An aspartate on a loop of the target sat where the nanobody's framework and its CDR3 loop met, with two aromatic rings against it and an arginine paired with its charge. The target was an immunity protein 35 domain-containing protein from Chitinophagaceae, and the site ran from that loop onto a strand and a neighbouring helix. All structures and outcomes here were predicted by a model, so experiments might show something different.

Target sequence: MITREDAIKIADEYLKSKSEKSKYEFVLLTDAIKEFEYGWIFFYQNKKYLETGDEMHLLGGNGPIVVNKFDGSIFKLGTARKPGYYIEEYIKLMGLKD

Starting nanobody: EVQLVESGGGLVQPGGSLRLSCAASGYTSNINLMGWYRQAPGKGREFVAAILRSGYAFYADSVKGRFTISRDNSKNTVYLQMNSLRAEDTAVYYCAAREWENPLGAYWGQGTQVTVSS

Structure prediction before any mutation:
Amino acid sequence: MITREDAIKIADEYLKSKSEKSKYEFVLLTDAIKEFEYGWIFFYQNKKYLETGDEMHLLGGNGPIVVNKFDGSIFKLGTARKPGYYIEEYIKLMGLKD
Amino acid sequence: EVQLVESGGGLVQPGGSLRLSCAASGYTSNINLMGWYRQAPGKGREFVAAILRSGYAFYADSVKGRFTISRDNSKNTVYLQMNSLRAEDTAVYYCAAREWENPLGAYWGQGTQVTVSS
Repeated sequence: MITREDAIKIADEYLKSKSEKSKYEFVLLTDAIKEFEYGWIFFYQNKKYLETGDEMHLLGGNGPIVVNKFDGSIFKLGTARKPGYYIEEYIKLMGLKD
Repeated sequence: EVQLVESGGGLVQPGGSLRLSCAASGYTSNINLMGWYRQAPGKGREFVAAILRSGYAFYADSVKGRFTISRDNSKNTVYLQMNSLRAEDTAVYYCAAREWENPLGAYWGQGTQVTVSS
């Protein structure tokens, strides 16, 4: 398995790549990292929103990402349903691949 | 579409070394993570090592200190230097490549056999 530190590095590199392709600067919410049986869930936001509190900068549709603890792969969760729904779907998907 | 071709497998004595290569071709611009997995007889496929486009490498505990992954982005090629090989490293080694936002899975090579036997 990879470490939590590896997962943070993977998620950070993903967000840097995503920021380079957009008008936003995405920042991990390091205080909100959650671990579960297949890895870690990372949340992120627009840096300008965090700096200013101005809701015009608040990201919508910024579903959290999963970093798999077994292979470092990233999976973006959806936003149309509660986070728990998508986490449950991810767990089922990983169980079928095992 | 990405095609992966592994090479470098073979038979080696315990304590020996091998270097695996994996060349990626096709639409590789979105490939962000390349790595190696292995499957021993009667076991599931397990993670060995992977490397990000930036060069950040990470490893399974069982191979840390013995295996080194590297990449040449100009050739879209990833290498696995395997030192101090043990019988338990015997497996088919698969190269894998992953895109950031494609949850349908990895691209896989056909695999290359590594056999460690005295």

Numbering is sequential along each chain and follows no antibody scheme. At the start, binder Y37, F47 and R98 surrounded that aspartate, target D71. The binder's CDR2 lay along the target helix carrying D6, K9, I10 and E13, while CDR3 reached target Y14, I74 and F75. This design was the first running best.

Trial 1 swapped N to D at position 30 and Y to K at position 56. Binder N30 had only grazed target K21, whereas Y56 had hydrogen-bonded to target D6 and rested against D6 and K9. The pair was predicted to weaken binding greatly, and no reliable pose emerged. Lysine could in principle pair with D6, but it probably made a poor substitute for a flat ring beside the positive K9.

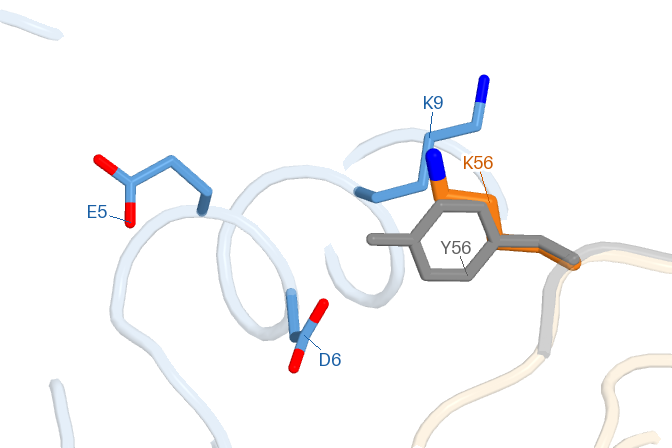
Y to K at position 56 on the earlier pose, with the old side chain gray, the new one orange and target E5, D6 and K9 blue. The close-ups each come from a single predicted structure, whose polar contacts are dashed; the text counts only contacts that most of the models share.

Trial 2 combined L to F at position 52 with Y to R at position 56. The leucine had lain against target I10 and E13, along the helix from the tyrosine's bond to D6. The variant scored far below the running best and could not be placed with confidence. Crowding by the phenylalanine, loss of the tyrosine, or both could have been responsible.

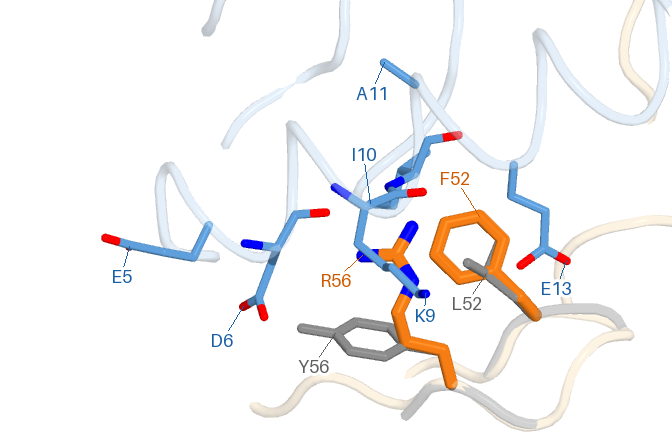
Y to R at position 56 and L to F at position 52, overlaid on the earlier pose near target D6, K9, I10 and E13.

In trial 3, the swaps were S to L at position 54 and P to M at position 103. The serine had hydrogen-bonded to target E13 through both backbone and side chain, and the proline had touched target F75. A large predicted loss followed, with no dependable pose. Leucine has no hydroxyl to offer E13, and removing proline may have loosened CDR3.

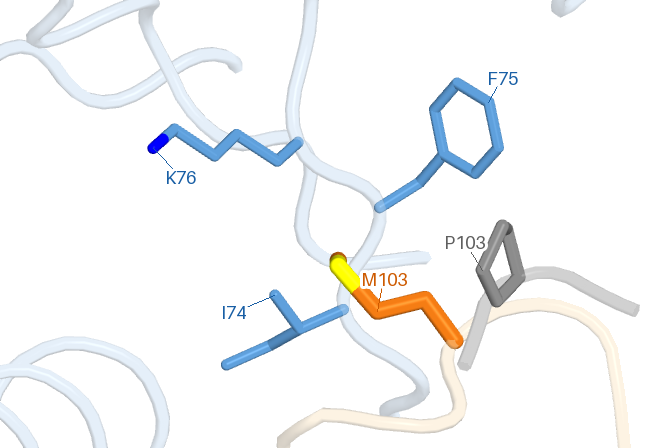
P to M at position 103, with target I74, F75 and K76.

Trial 4 tried L to V at position 52 and F to P at position 58. Both old residues had touched target I10, and the ring had also covered target I2, D6 and G72. The modelled interface deteriorated sharply, leaving the pose uncertain. Proline was the likelier cause, since it removes a broad nonpolar surface and can distort a strand.

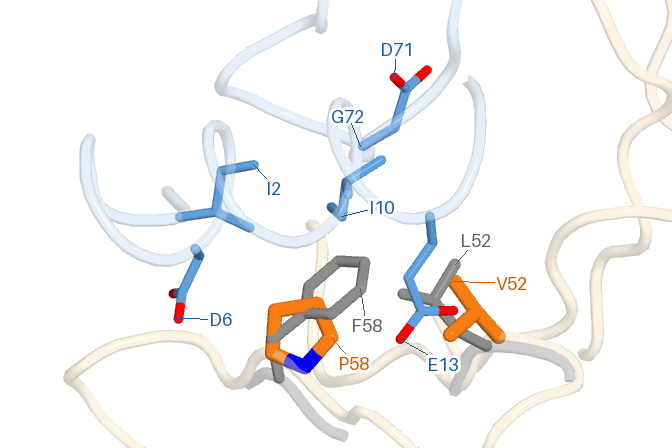
F to P at position 58 and L to V at position 52, near target I2, D6, I10 and E13.

Trial 5 changed E to L at position 101 and L to F at position 104. The glutamate had leaned on target Y14 and hydrogen-bonded to it, while the leucine had only brushed target K97. This design scored below the running best. Its pose was unresolved, so the missing bond to Y14 was only a possible explanation.

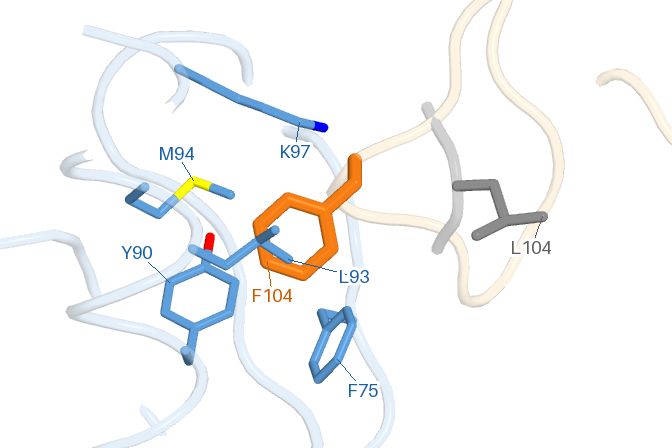
L to F at position 104, set on the earlier pose beside target F75, L93, M94 and K97.

Trial 6 brought together L to V at position 52, E to Y at position 101 and L to D at position 104. The old residues had met target I10 and E13, Y14, and, faintly, K97, respectively. The swaps were predicted to impair binding severely. No trustworthy pose remained to show which mattered, though thinner packing on the helix and a bulky ring near Y14 may have added up.

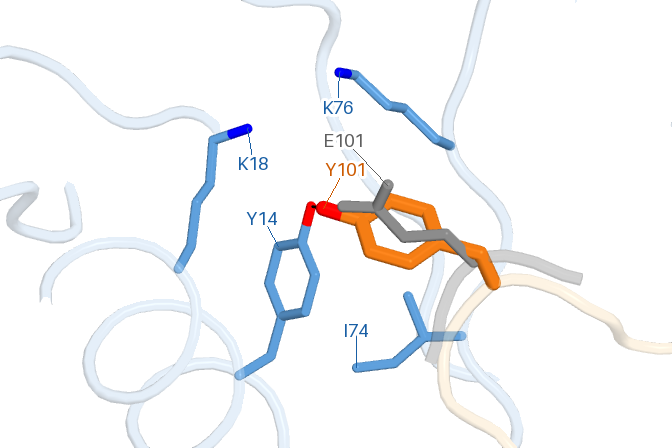
E to Y at position 101, among target Y14, K18, I74 and K76.

Trial 7 made the swaps Y to F at position 56 and F to H at position 58, altering both rings that lay against target D6. The predicted loss was large, and the binder found no convincing placement. Both positions stayed aromatic, which suggested that the tyrosine's hydroxyl, the phenylalanine's nonpolar face, or both mattered beyond ring shape.

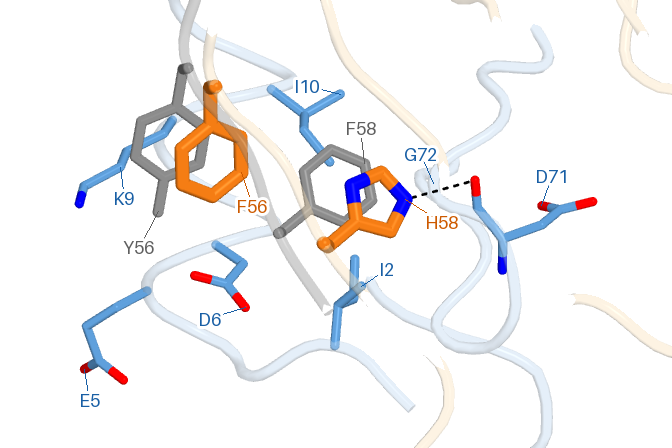
F to H at position 58 and Y to F at position 56, with target I2, D6, K9 and I10.

In trial 8, S to N at position 54 came with Y to S at position 56 and L to K at position 104. The first two sites had hydrogen-bonded to target E13 and D6, and the third had skimmed target K97. The result scored far below the running best, without a reliable pose. Serine kept a hydroxyl at position 56 but was probably too short to deliver it to D6.

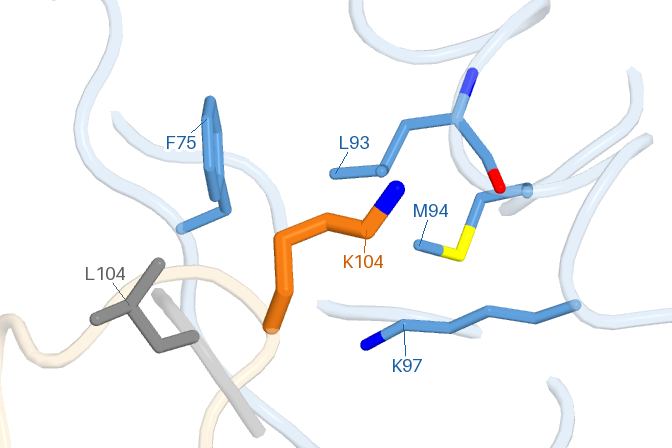
L to K at position 104, placed on the earlier pose near target F75, L93, M94 and K97.

Trial 9 paired R to Y at position 53 with Y to R at position 56. The arginine had scarcely reached target E13, while the tyrosine had sat on target D6 and K9. Binding was predicted to weaken greatly, and the pose was again uncertain. A tyrosine elsewhere in CDR2 apparently could not stand in for the one removed.

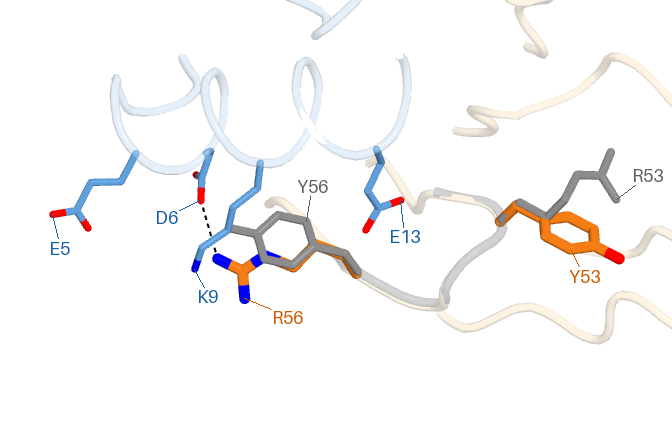
Y to R at position 56 and R to Y at position 53, beside target D6, K9 and E13.

Trial 10 swapped Y to F at position 59 and W to I at position 100. The tyrosine had grazed target M1, and the tryptophan had spread across target E13, Y14 and I74. The variant scored about level with the running best and was not kept. Isoleucine retained only the Y14 contact, but binder Y37 gained a hydrogen bond to target D71 and binder P103 reached target I74, perhaps compensating.

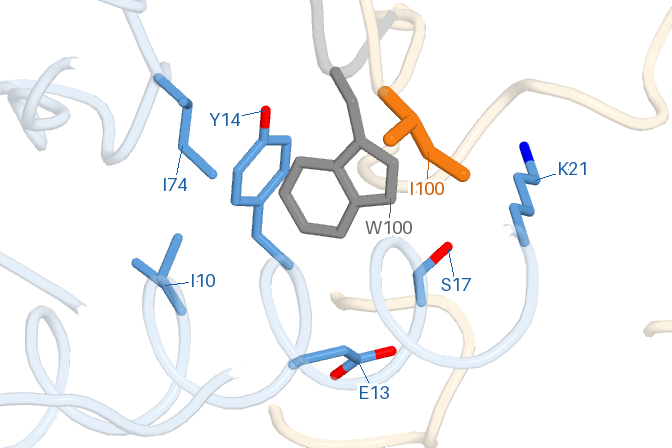
W to I at position 100, with target E13, Y14 and I74.

Trial 11 combined L to R at position 33, L to V at position 52 and Y to T at position 59. Binder L33 had made only slight contact with target D71 and G72, L52 had covered target I10 and E13, and Y59 had brushed target M1. The modelled interface improved, making this the running best.

The new arginine hydrogen-bonded to the backbone of target D71 and G72. Binder Y37 also bonded to D71, and binder D61 made a backbone bond with target M1. Against that, valine no longer reached I10, binder S54 lost its backbone bond to E13, and binder R98 left target S73. Arginine's branched tip suits neighbouring carbonyl oxygens and plausibly drove the gain, although it was not tested alone.

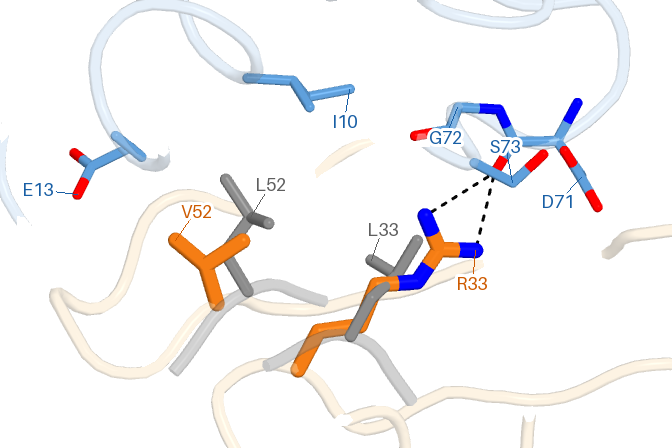
L to R at position 33 and L to V at position 52, near target I10, E13, D71 and G72.

On that new background, trial 12 tried N to P at position 32 and R to K at position 33. The asparagine had lightly touched target S17, and the arginine had held the backbone of target D71 and G72. A large predicted loss resulted, with no settled pose. Lysine keeps the charge but may not bridge the same carbonyls, and proline may have bent CDR1.

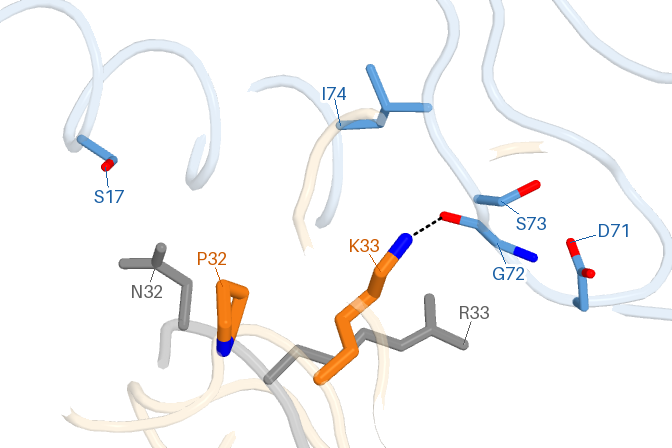
R to K at position 33 and N to P at position 32, with target S17, D71 and G72.

Trial 13 changed N to S at position 30, R to N at position 33 and S to Y at position 54. These residues had, in turn, grazed target K21, bonded to the target backbone at D71 and G72, and bonded to target E13. The design scored far below the running best and lacked a credible pose. Asparagine was probably too short for the arginine's job, and tyrosine may have been too large for the serine's space.

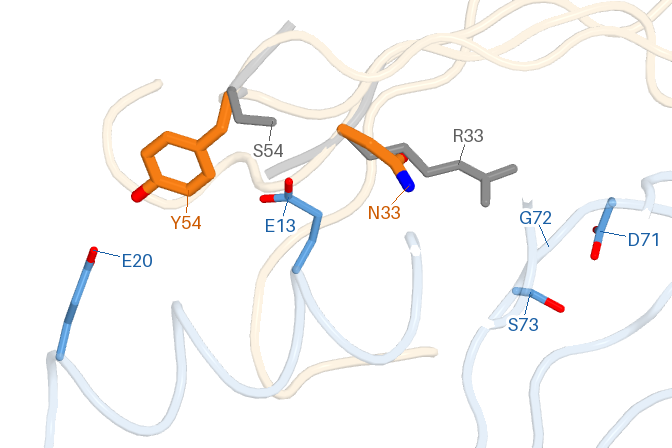
R to N at position 33 and S to Y at position 54, laid on the earlier pose near target E13, D71 and G72.

Trial 14 made the swaps V to L at position 52 and R to K at position 53. The valine had touched target E13, while the arginine had no lasting contact. Together they were predicted to strengthen binding, and both were carried forward. Leucine again reached target I10 as well as E13, and lysine made no steady contact, so restored nonpolar packing was the likelier reason.

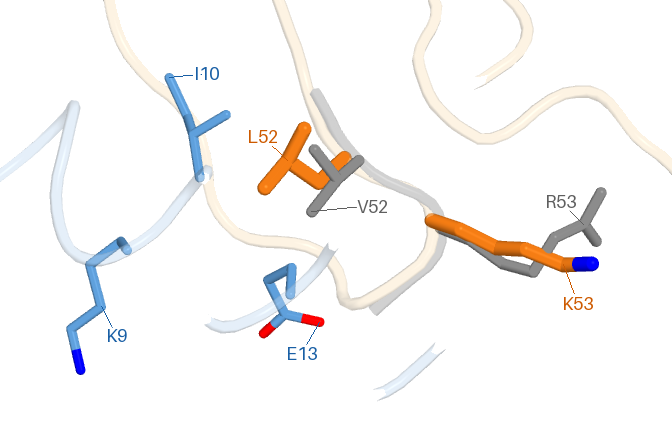
V to L at position 52 and R to K at position 53, beside target K9, I10 and E13.

In trial 15, N to S at position 30 joined R to L at position 33 and T to Y at position 59. The arginine had bonded to target D71 and G72, while the others had only skimmed target K21 and M1. The modelled interface deteriorated. Leucine hardly reached D71 and G72, although binder F58 and R98 regained contact with target G72 and S73. The lost backbone hydrogen bonds offered the simplest explanation.

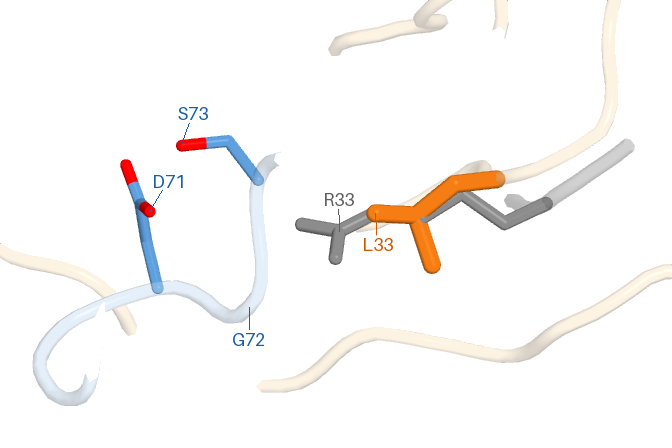
R to L at position 33, with target D71, G72 and S73.

Trial 16 swapped F to Y at position 58 and E to D at position 101. The ring had rested on target I2, D6 and I10, and the glutamate had bonded to target Y14. The pair scored below the running best. Yet those contacts survived, the new hydroxyl bonded to the backbone of target D71, and binder K53 gained a backbone bond to target E13. The contacts did not explain this loss.

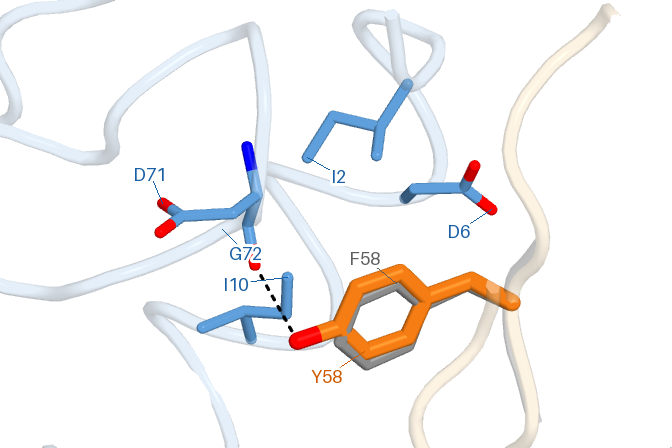
F to Y at position 58, among target I2, D6, I10 and D71.

Trial 17 paired T to Y at position 59 with L to E at position 104. The old residues had made only glancing contact with target M1 and K97, respectively. The swaps were predicted to improve binding, and this became the running best.

The glutamate lay against target F75 and hydrogen-bonded to the backbone of target K76, while the tyrosine stayed peripheral. Binder W100 moved from target E13 and I74 to K18 and K21, binder E101 lost its bond to target Y14, and the backbone of binder K53 bonded to target E13. A carboxylate anchoring CDR3 to the target strand was the likely benefit, though the tyrosine's share could not be separated.

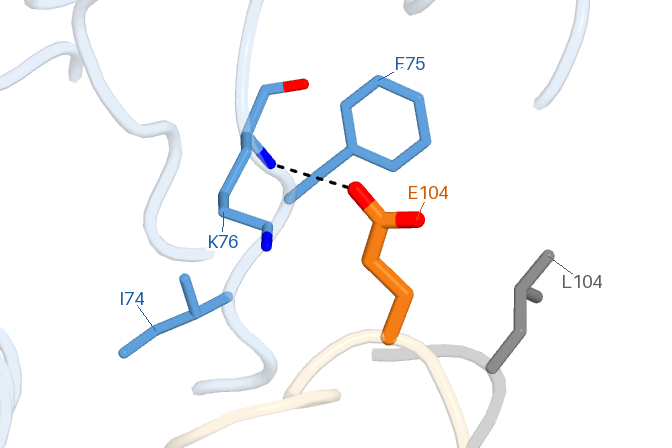
L to E at position 104, with the old binder laid on the new pose near target I74, F75 and K76.

Trial 18 tried R to K at position 33 and E to R at position 101. The arginine had bonded to target D71 and G72, while the glutamate by now only brushed target K76. The predicted loss was large, and no reliable pose formed. Lysine may again have failed to replace arginine's bonds, and a positive charge near K76 may have added repulsion.

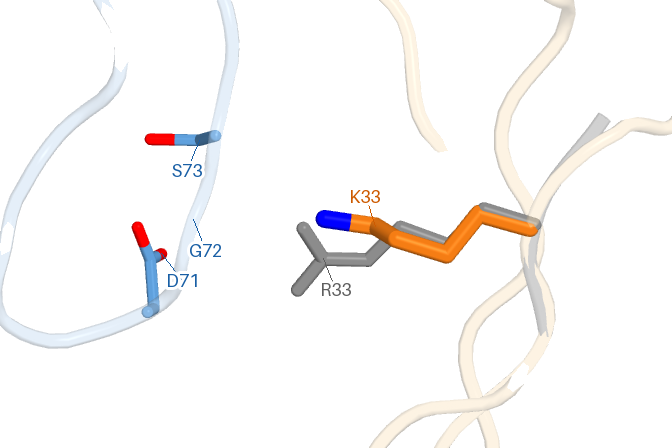
R to K at position 33, overlaid on the earlier pose with target D71, G72 and S73.

Trial 19 changed K to F at position 53 and Y to E at position 56. The lysine's backbone had bonded to target E13, and the tyrosine had kept its place on target D6 and K9. The variant scored far below the running best, with its placement uncertain. Glutamate removed the ring and would probably have been repelled by D6.

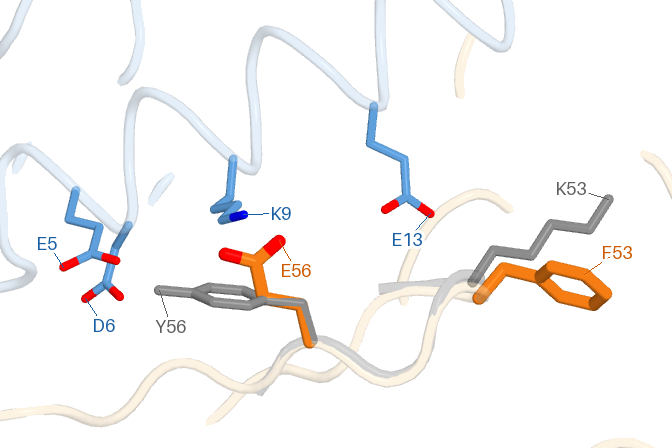
Y to E at position 56 and K to F at position 53, set on the earlier pose near target D6, K9 and E13.

The best design overall came from trial 17 and scored far above the start, with a confidently predicted interface. Its net swaps were L to R at position 33, R to K at position 53 and L to E at position 104.

Final nanobody: EVQLVESGGGLVQPGGSLRLSCAASGYTSNINRMGWYRQAPGKGREFVAAILKSGYAFYADSVKGRFTISRDNSKNTVYLQMNSLRAEDTAVYYCAAREWENPEGAYWGQGTQVTVSS

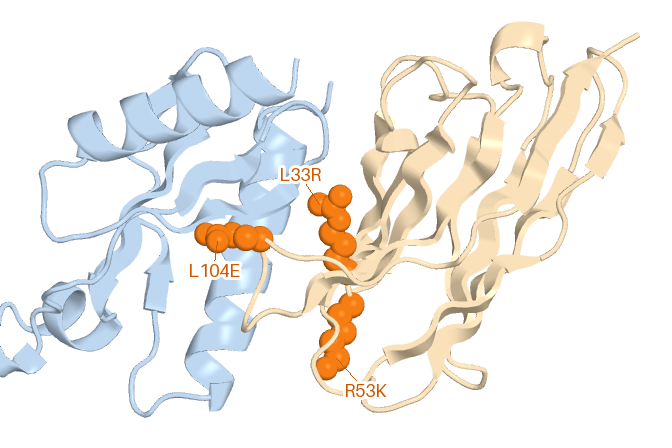
The whole final complex, with the target pale blue, the binder pale orange and side chains that differ from the start as orange spheres.

The predictions favored a binder that reached the target's exposed backbone with long polar side chains: arginine at position 33 for target D71 and G72, and glutamate at position 104 for target K76. Binder Y37, F47 and R98 enclosed D71 but were never varied. Along the target helix, the favored binder residues were leucine at 52 and phenylalanine at 58 over target I10, a small serine at 54 for target E13, and tyrosine at 56 for target D6 and K9. Position 100 appeared more tolerant.

The changes to avoid were replacing binder Y56, S54 or F58, shortening R33, and introducing proline at position 32 or 58. Every variant that did so was predicted to weaken binding, although each carried other swaps too. Keeping a charge, keeping a ring or adding a hydrogen bond did not by itself ensure a predicted gain.